Student: A tyrosine on one helix of the target, Caenorhabditis elegans small ribosomal subunit protein eS12, sits ringed by side chains from a nanobody binder.

The target is: MSDAGGDVQVAPAAVAQGPMDKEGALRAVLRAAHHADGLAKGLHETCKALDKREAHFCVLAENCDEPQYVKLVETLCAEHQIPLIKVADKKIIGEYCGLCKYDKEGKARKVVGCSSAVVTNWGNEEQGRAILTDYFASKN

The starting nanobody is: QLQLVESGGGLVQAGGSMRLSCAASGSVSGYIMGWHRQAPGKQRELVAAIYKTVTTYDDSVKGRFTISRDNTKNTVYLQMNSLKVEDTAVYYCARVDYGGDDVYYWGQGTQVTVSS

Predicted structure:
């Protein structure tokens, strides 16, 4: 039952923290899509998924080292009318997409940064999906 | 292993034009391709990128440089017009490959020197 550190190793109710905000919805959706093999990760896979019209939405990092590659993805999203959500740091995308290892306490380690990702299969995350869908609808 | 070979560099007077070529040993049509450059003492910078028909440019070259490709020849081009001394650099072709932390294939580079 208990590991070193006792009860604190159980992730404190990450699933029951009251109303899910936009960032929490993104985390939940990316996690669910990852487990459903419904993520295209990185610039190359992102562009292929957009081109094949498999994308439900795209997430981009604001701190990408090569902004012209990210602008390419933004342009492609606009052409295909694919919703876009931005996050501040590519390591956020990397963690949410599972490009990391998890320790015994469930914390992400050795996170690989990820400039962009596309959800091609929502998985089983109904609340997060609803929140993101409402967000995308409010933007046009 | 993918190989990218740049050619077409050399010496050119300011105001002149030059066209660089990047011959790939594999496909370019399904990939993001980019031209980067590195001037002496500076960091490498992406100046132009292309995916299918979509192109993007760094502000320093917009309106003067044009990236294009010929998918049947697996070749990417950079047409450089109205060249300036500050365009002097080694120019590298790159293909963006898979991976969350985006993996690049690089060519060996071709020198472009713009004299005043």
């Amino acid at each position: 039952m208990s590991d070193a550190g006792g009860d604190v190793q159980v992730a404190p109710a990450a699933v029951a923290q009251g109303p899910m905000d936009k960032e929490g919805a993104l985390r939940a959706v990316l996690r669910a899509a990852h487990h459903a093999d419904g993520l295209a990760k990185g610039l190359h896979e992102t562009c292929k998924a957009l081109d094949k019209r498999e994308a439900h939405f795209c997430v981009l990092a604001e701190n990408c080292d090569e902004p012209q590659y990210v602008k390419l993805v933004e342009t492609l999203c606009a052409e295909h009318q694919i919703p876009l959500i931005k996050v501040a740091d590519k390591k956020i995308i990397g963690e949410y997409c599972g490009l990391c290892k998890y320790d015994k306490e469930g914390k992400a380690r050795k996170v690989v940064g990820c400039s962009s990702a596309v959800v091609t299969n929502w998985g089983n995350e109904e609340q997060g999906r609803a929140i993101l869908t409402d967000y995308f609808a409010s933007k046009n | 292993q993918l190989q990218l070979v740049e050619s077409g560099g050399g010496l050119v007077q300011a105001g002149g034009s030059m066209r660089l070529s990047c011959a790939a040993s594999g496909s370019v049509s399904g990939y993001i391709m980019g031209w980067h450059r590195q001037a002496p003492g500076k960091q490498r910078e992406l100046v132009a990128a292309i995916y299918k028909t979509v192109t993007t440019y760094d502000d320093s070259v917009k309106g003067r440089f044009t990236i294009s490709r010929d998918n049947t020849k697996n070749t990417v081009y950079l047409q450089m017009n109205s060249l300036k001394v500050e365009d002097t650099a080694v120019y590298y072709c790159a293909r963006v490959d898979y991976g969350g932390d985006d993996v690049y294939y690089w060519g060996q580079g071709t020198q472009v020197t713009v004299s005043s």

Tutor: That is target Y69, numbering each chain sequentially rather than by an antibody scheme. All structures and binding outcomes here are computed, not measured.

Student: Binder D97, in CDR3, grazes target H44. How does D97E look for binding?

Tutor: Unremarkable, with predicted binding unchanged. The longer acid still only grazes H44, so the start remains the working design.

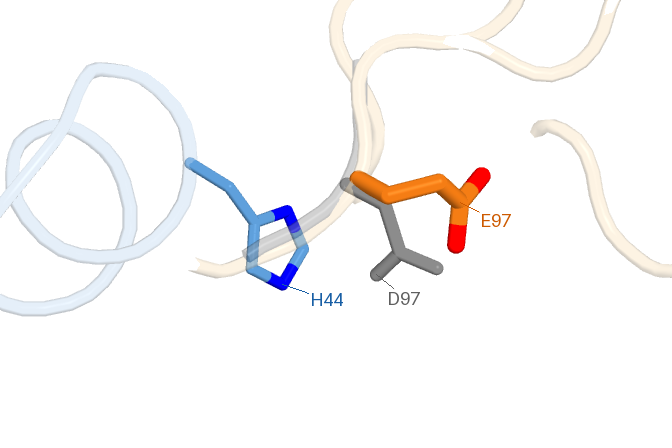
D97E is shown near target H44, with the old side chain gray, the new one orange and target residues blue. The close-ups each come from a single predicted structure, whose polar contacts are dashed; the text follows the consensus of the predictions, so the two can differ.

Student: Binder D101 forms a salt bridge with target K90 and contacts V112 and G113, while binder Y104 rests on Y69. Is D97E/D101G/Y104P worth pursuing?

Tutor: Not for binding, which is predicted to hold level, so it is set aside. The salt bridge disappears and proline leaves Y69. New packing by binder I32 and A49 on target L72 may compensate.

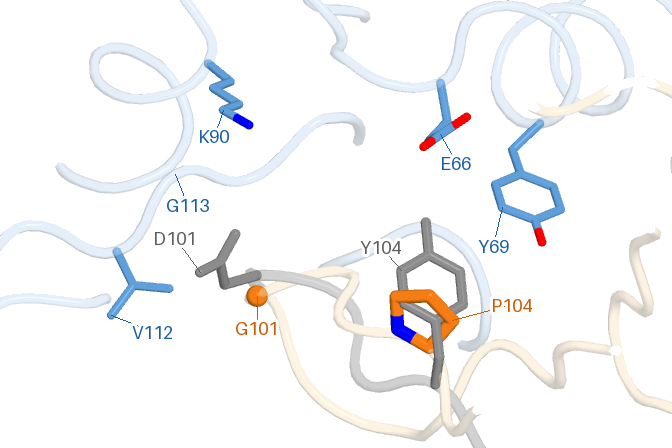
D101G/Y104P is shown with target Y69, K90, V112 and G113.

Student: V54, in CDR2, lies against target T75. Does V54W give the target a stronger partner?

Tutor: No, a weaker one in the predictions, so valine stays. Tryptophan also reaches target L76 and E79, but CDR3 loses contacts with H44 and S115. The bulk may shift how the binder sits.

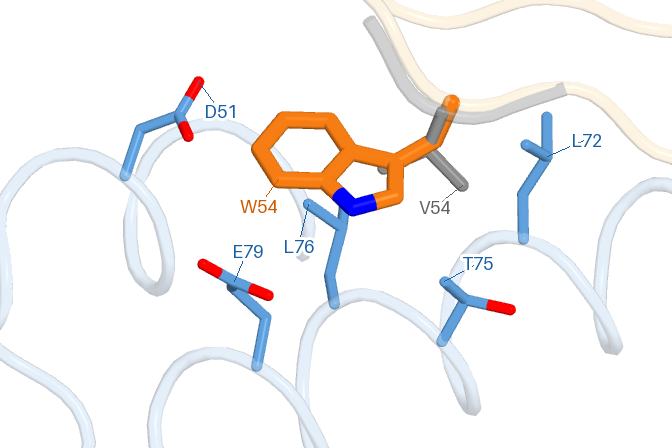
V54W is shown with target T75, L76 and E79.

Student: Binder T56 hydrogen-bonds to the target's Q68 backbone and touches K71 and L72. In CDR3, D97 grazes H44, Y98 leans on it, and V103 has no steady partner. What does T56A/D97E/Y98E/V103E do to the interaction?

Tutor: It tightens the modelled interaction and becomes the working design. A56 nestles against Q68, K71 and L72, E98 keeps H44, and framework L46 gains backbone hydrogen bonds to target E66 and Q68. A smaller residue at 56 may let that helix settle closer, though no swap can be credited alone.

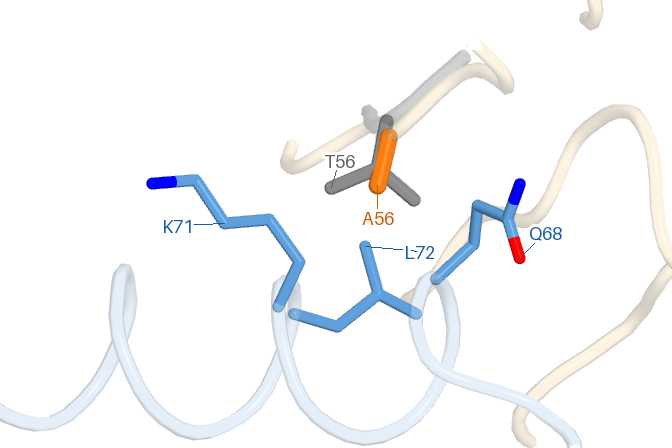
T56A is shown with target Q68, K71 and L72.

Student: Binder G30 brushes H44, T53 has no stable contact, and D101 now only skims V112 and G113. Does G30D/T53R/D101G make the binder less effective?

Tutor: No, slightly more effective by prediction, and all three carry forward. The contacts are essentially unchanged and don't explain the gain.

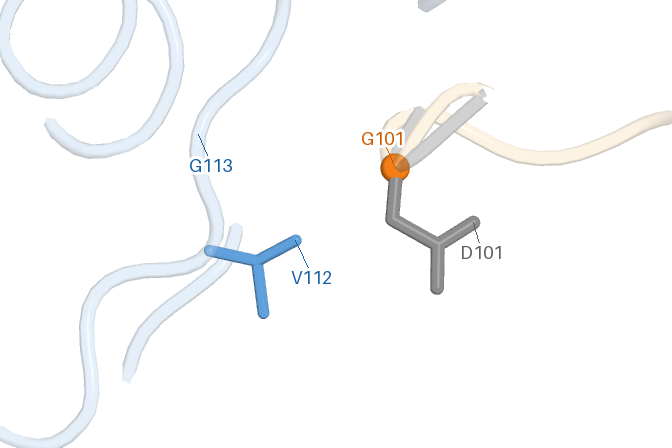
D101G is shown with target V112 and G113.

Student: Binder A49 sits against Q68, Y69 and L72, E97 and E98 lie by H44, and D102 hydrogen-bonds to target S115. How does A49M/E97Y/E98Y/D102Y look?

Tutor: Poor; predicted binding deteriorates sharply, and the candidate is dropped. Y102 still bonds to S115, but binder H36 loses Y69 and binder K52 loses its salt bridge to target D51. Added bulk may pry these contacts apart.

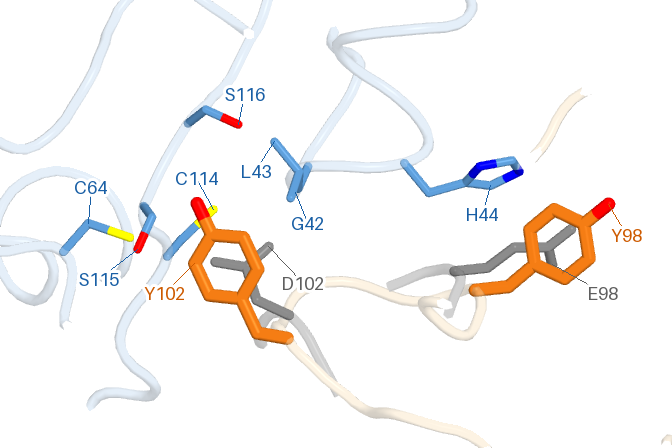
E98Y/D102Y is shown with target L43, H44 and S115.

Student: Binder K52 pairs with D51, and G100 in CDR3 hovers by target K41 and L99. Is K52Q/G100L worth pursuing?

Tutor: No, it is expected to bind worse and is not kept. Leucine settles on K41 and L99, but neutral glutamine gives up the salt bridge. Either lost charge pairing or a crowded loop could be responsible.

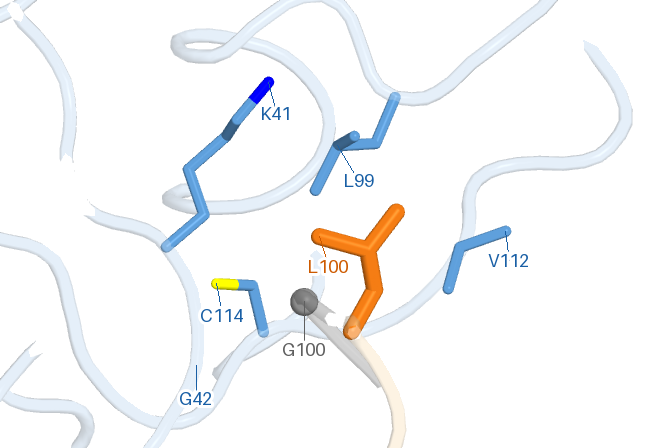
G100L is shown with target K41 and L99.

Student: Y31, in CDR1, rests on H44, and A49 meets Q68, Y69 and L72. Does Y31N/A49Y give the target a stronger partner?

Tutor: No, a weaker one as modelled, so the working design stands. N31 hydrogen-bonds to H44 and Y49 to the Q68 backbone, yet binder H36 loses Y69 and L46 loses its bond to Q68. Both candidates that enlarge position 49 detach H36, suggesting limited room.

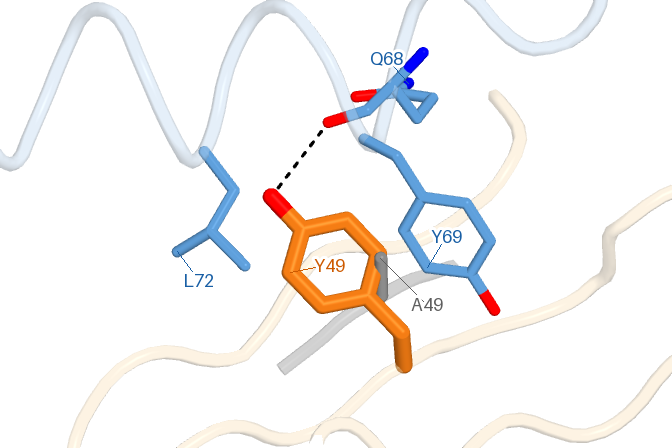
A49Y is shown with target Q68, Y69 and L72.

Student: Binder M33 hardly reaches Y69, while Y51 bonds to the target's C47 backbone and touches D51 and L76. What does M33Y/Y51W do to the interaction?

Tutor: It tightens the predicted interaction slightly, giving a new working design. Y33 stays peripheral, while W51 gives up that bond but covers target C47, K48, D51 and L76. The broader ring may suit this surface between helices, though the swaps come together.

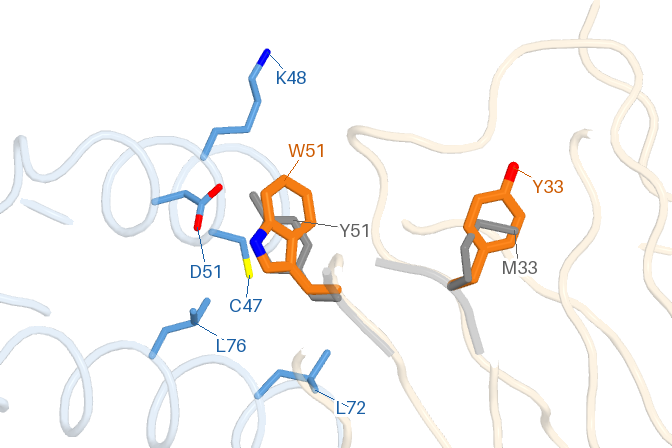
M33Y/Y51W is shown with target C47, K48, D51 and L76.

Student: W51 covers that patch, and binder V54 touches L72 and T75. Does W51Y/V54I make the binder less effective?

Tutor: No; about equally effective by computation, so W51 and V54 remain. Tyrosine loses K48 but hydrogen-bonds to target D51, and isoleucine adds L76. These small trades may cancel.

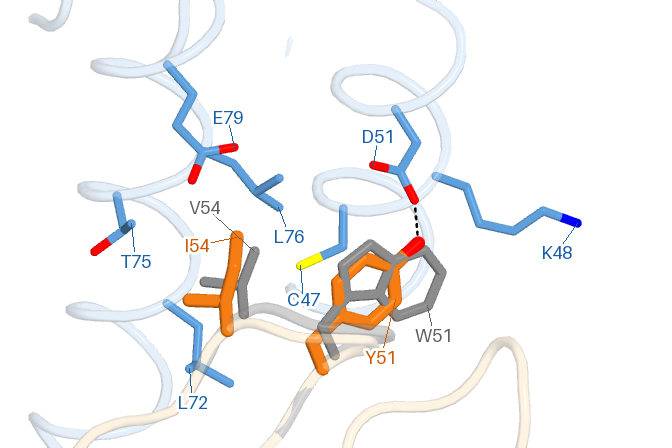
W51Y/V54I is shown with target K48, D51, T75 and L76.

Student: Binder G34 skims Y69, W51 spans the helices, and D102 bonds to S115. How does G34M/W51Q/D102Q look?

Tutor: Very poor; predicted binding falls steeply, and it is discarded. No reliable bound arrangement emerges, so contacts can't explain it. Crowding near Y69, or losing the ring or the acid, could each contribute.

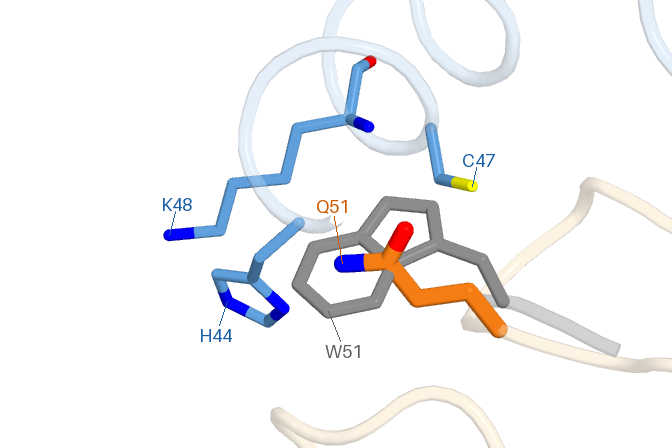
W51Q is shown near target H44, C47 and K48, with the old binder laid onto the new pose.

Student: Binder Y104 lies against target Y69. Is Y104Q worth pursuing?

Tutor: Yes, it is predicted to bind better and becomes the working design. Glutamine keeps the packing and hydrogen-bonds to both E66 and Y69, while binder D102 regains target L43. The candidate with proline here holds level, so the ring seems dispensable, and the amide's bonds probably supply the gain.

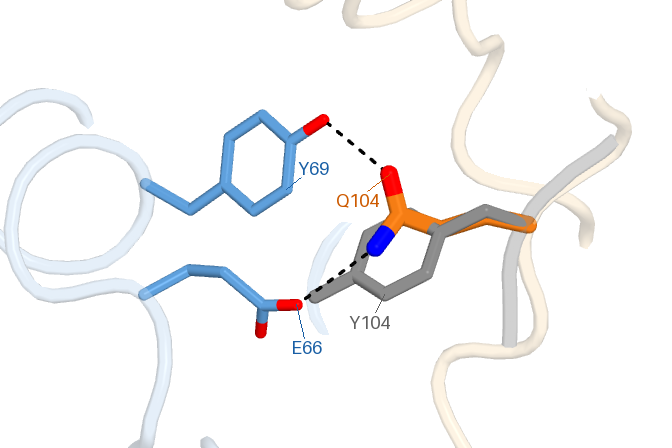
Y104Q is shown with target E66 and Y69.

Student: Binder G100 lightly touches K41, L99 and their neighbours. Does G100F give the target a stronger partner?

Tutor: No, a weaker one by prediction, so glycine stays. The ring contacts target K41, L99 and A4 through G6, but binder Q104 loses its bond to E66. CDR3 may need glycine's small size or backbone freedom.

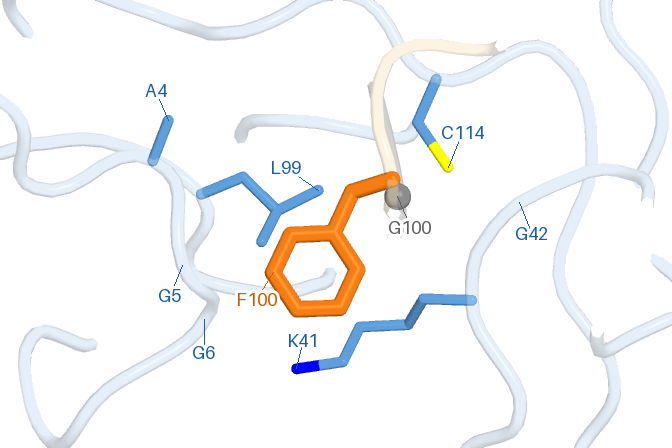
G100F is shown with target A4, G5, G6, K41 and L99.

Student: Binder Y31 leans on H44, Y57 grazes Q68, and G100 skims K41 and L99. What does Y31G/Y57Q/G100Q do to the interaction?

Tutor: It loosens the computed interaction and is left behind. G31 scarcely reaches H44, Q57 stays marginal, and Q100 presses on K41 and L99. Losing either the ring at 31 or the glycine at 100 could explain it.

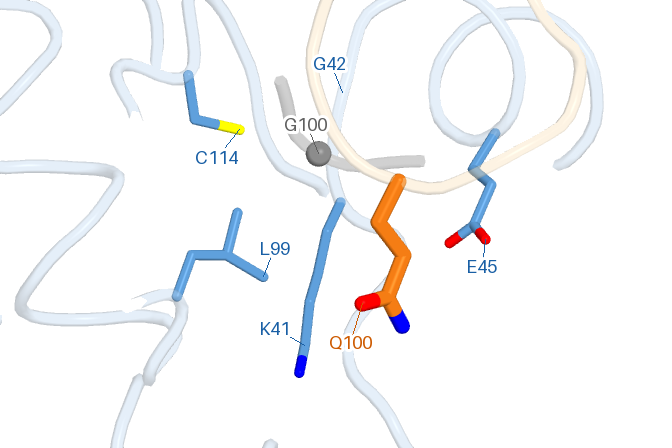
G100Q is shown with target K41 and L99.

Student: Which design is best overall?

Tutor: The one carrying G30D/M33Y/Y51W/T53R/T56A/D97E/Y98E/D101G/V103E/Y104Q, predicted to bind far better than the start, with a confidently modelled interface.

Its sequence is: QLQLVESGGGLVQAGGSMRLSCAASGSVSDYIYGWHRQAPGKQRELVAAIWKRVTAYDDSVKGRFTISRDNTKNTVYLQMNSLKVEDTAVYYCARVEEGGGDEQYWGQGTQVTVSS

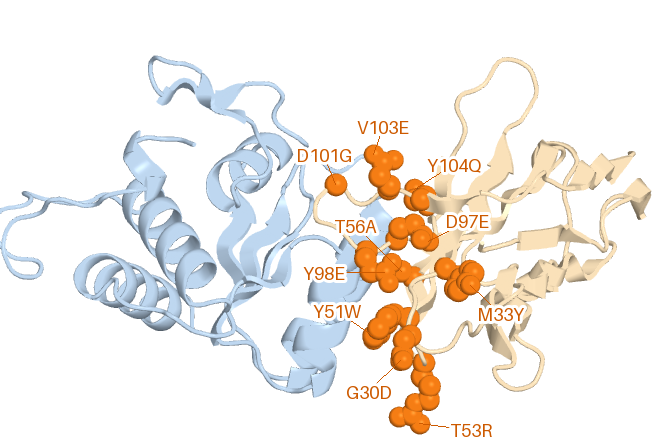
The whole final complex is shown with the target pale blue, the binder pale orange and side chains that differ from the start as orange spheres.

Student: What does this target want from a binder?

Tutor: The predictions favor surrounding target Y69 with nonpolar I32, L46, A49 and V96, plus hydrogen bonds from H36 and Q104, the only swap to help in isolation. In CDR2 they favor small residues at 49 and probably 56, an aromatic at 51, valine or isoleucine at 54, and K52 opposite target D51. They also favor keeping binder Y31 on target H44 and binder D102 by target L43 and S115, though much of this rests on combined swaps. They disfavor bulk at 49, tryptophan at 54 and larger residues at 100, where new contacts come with losses elsewhere.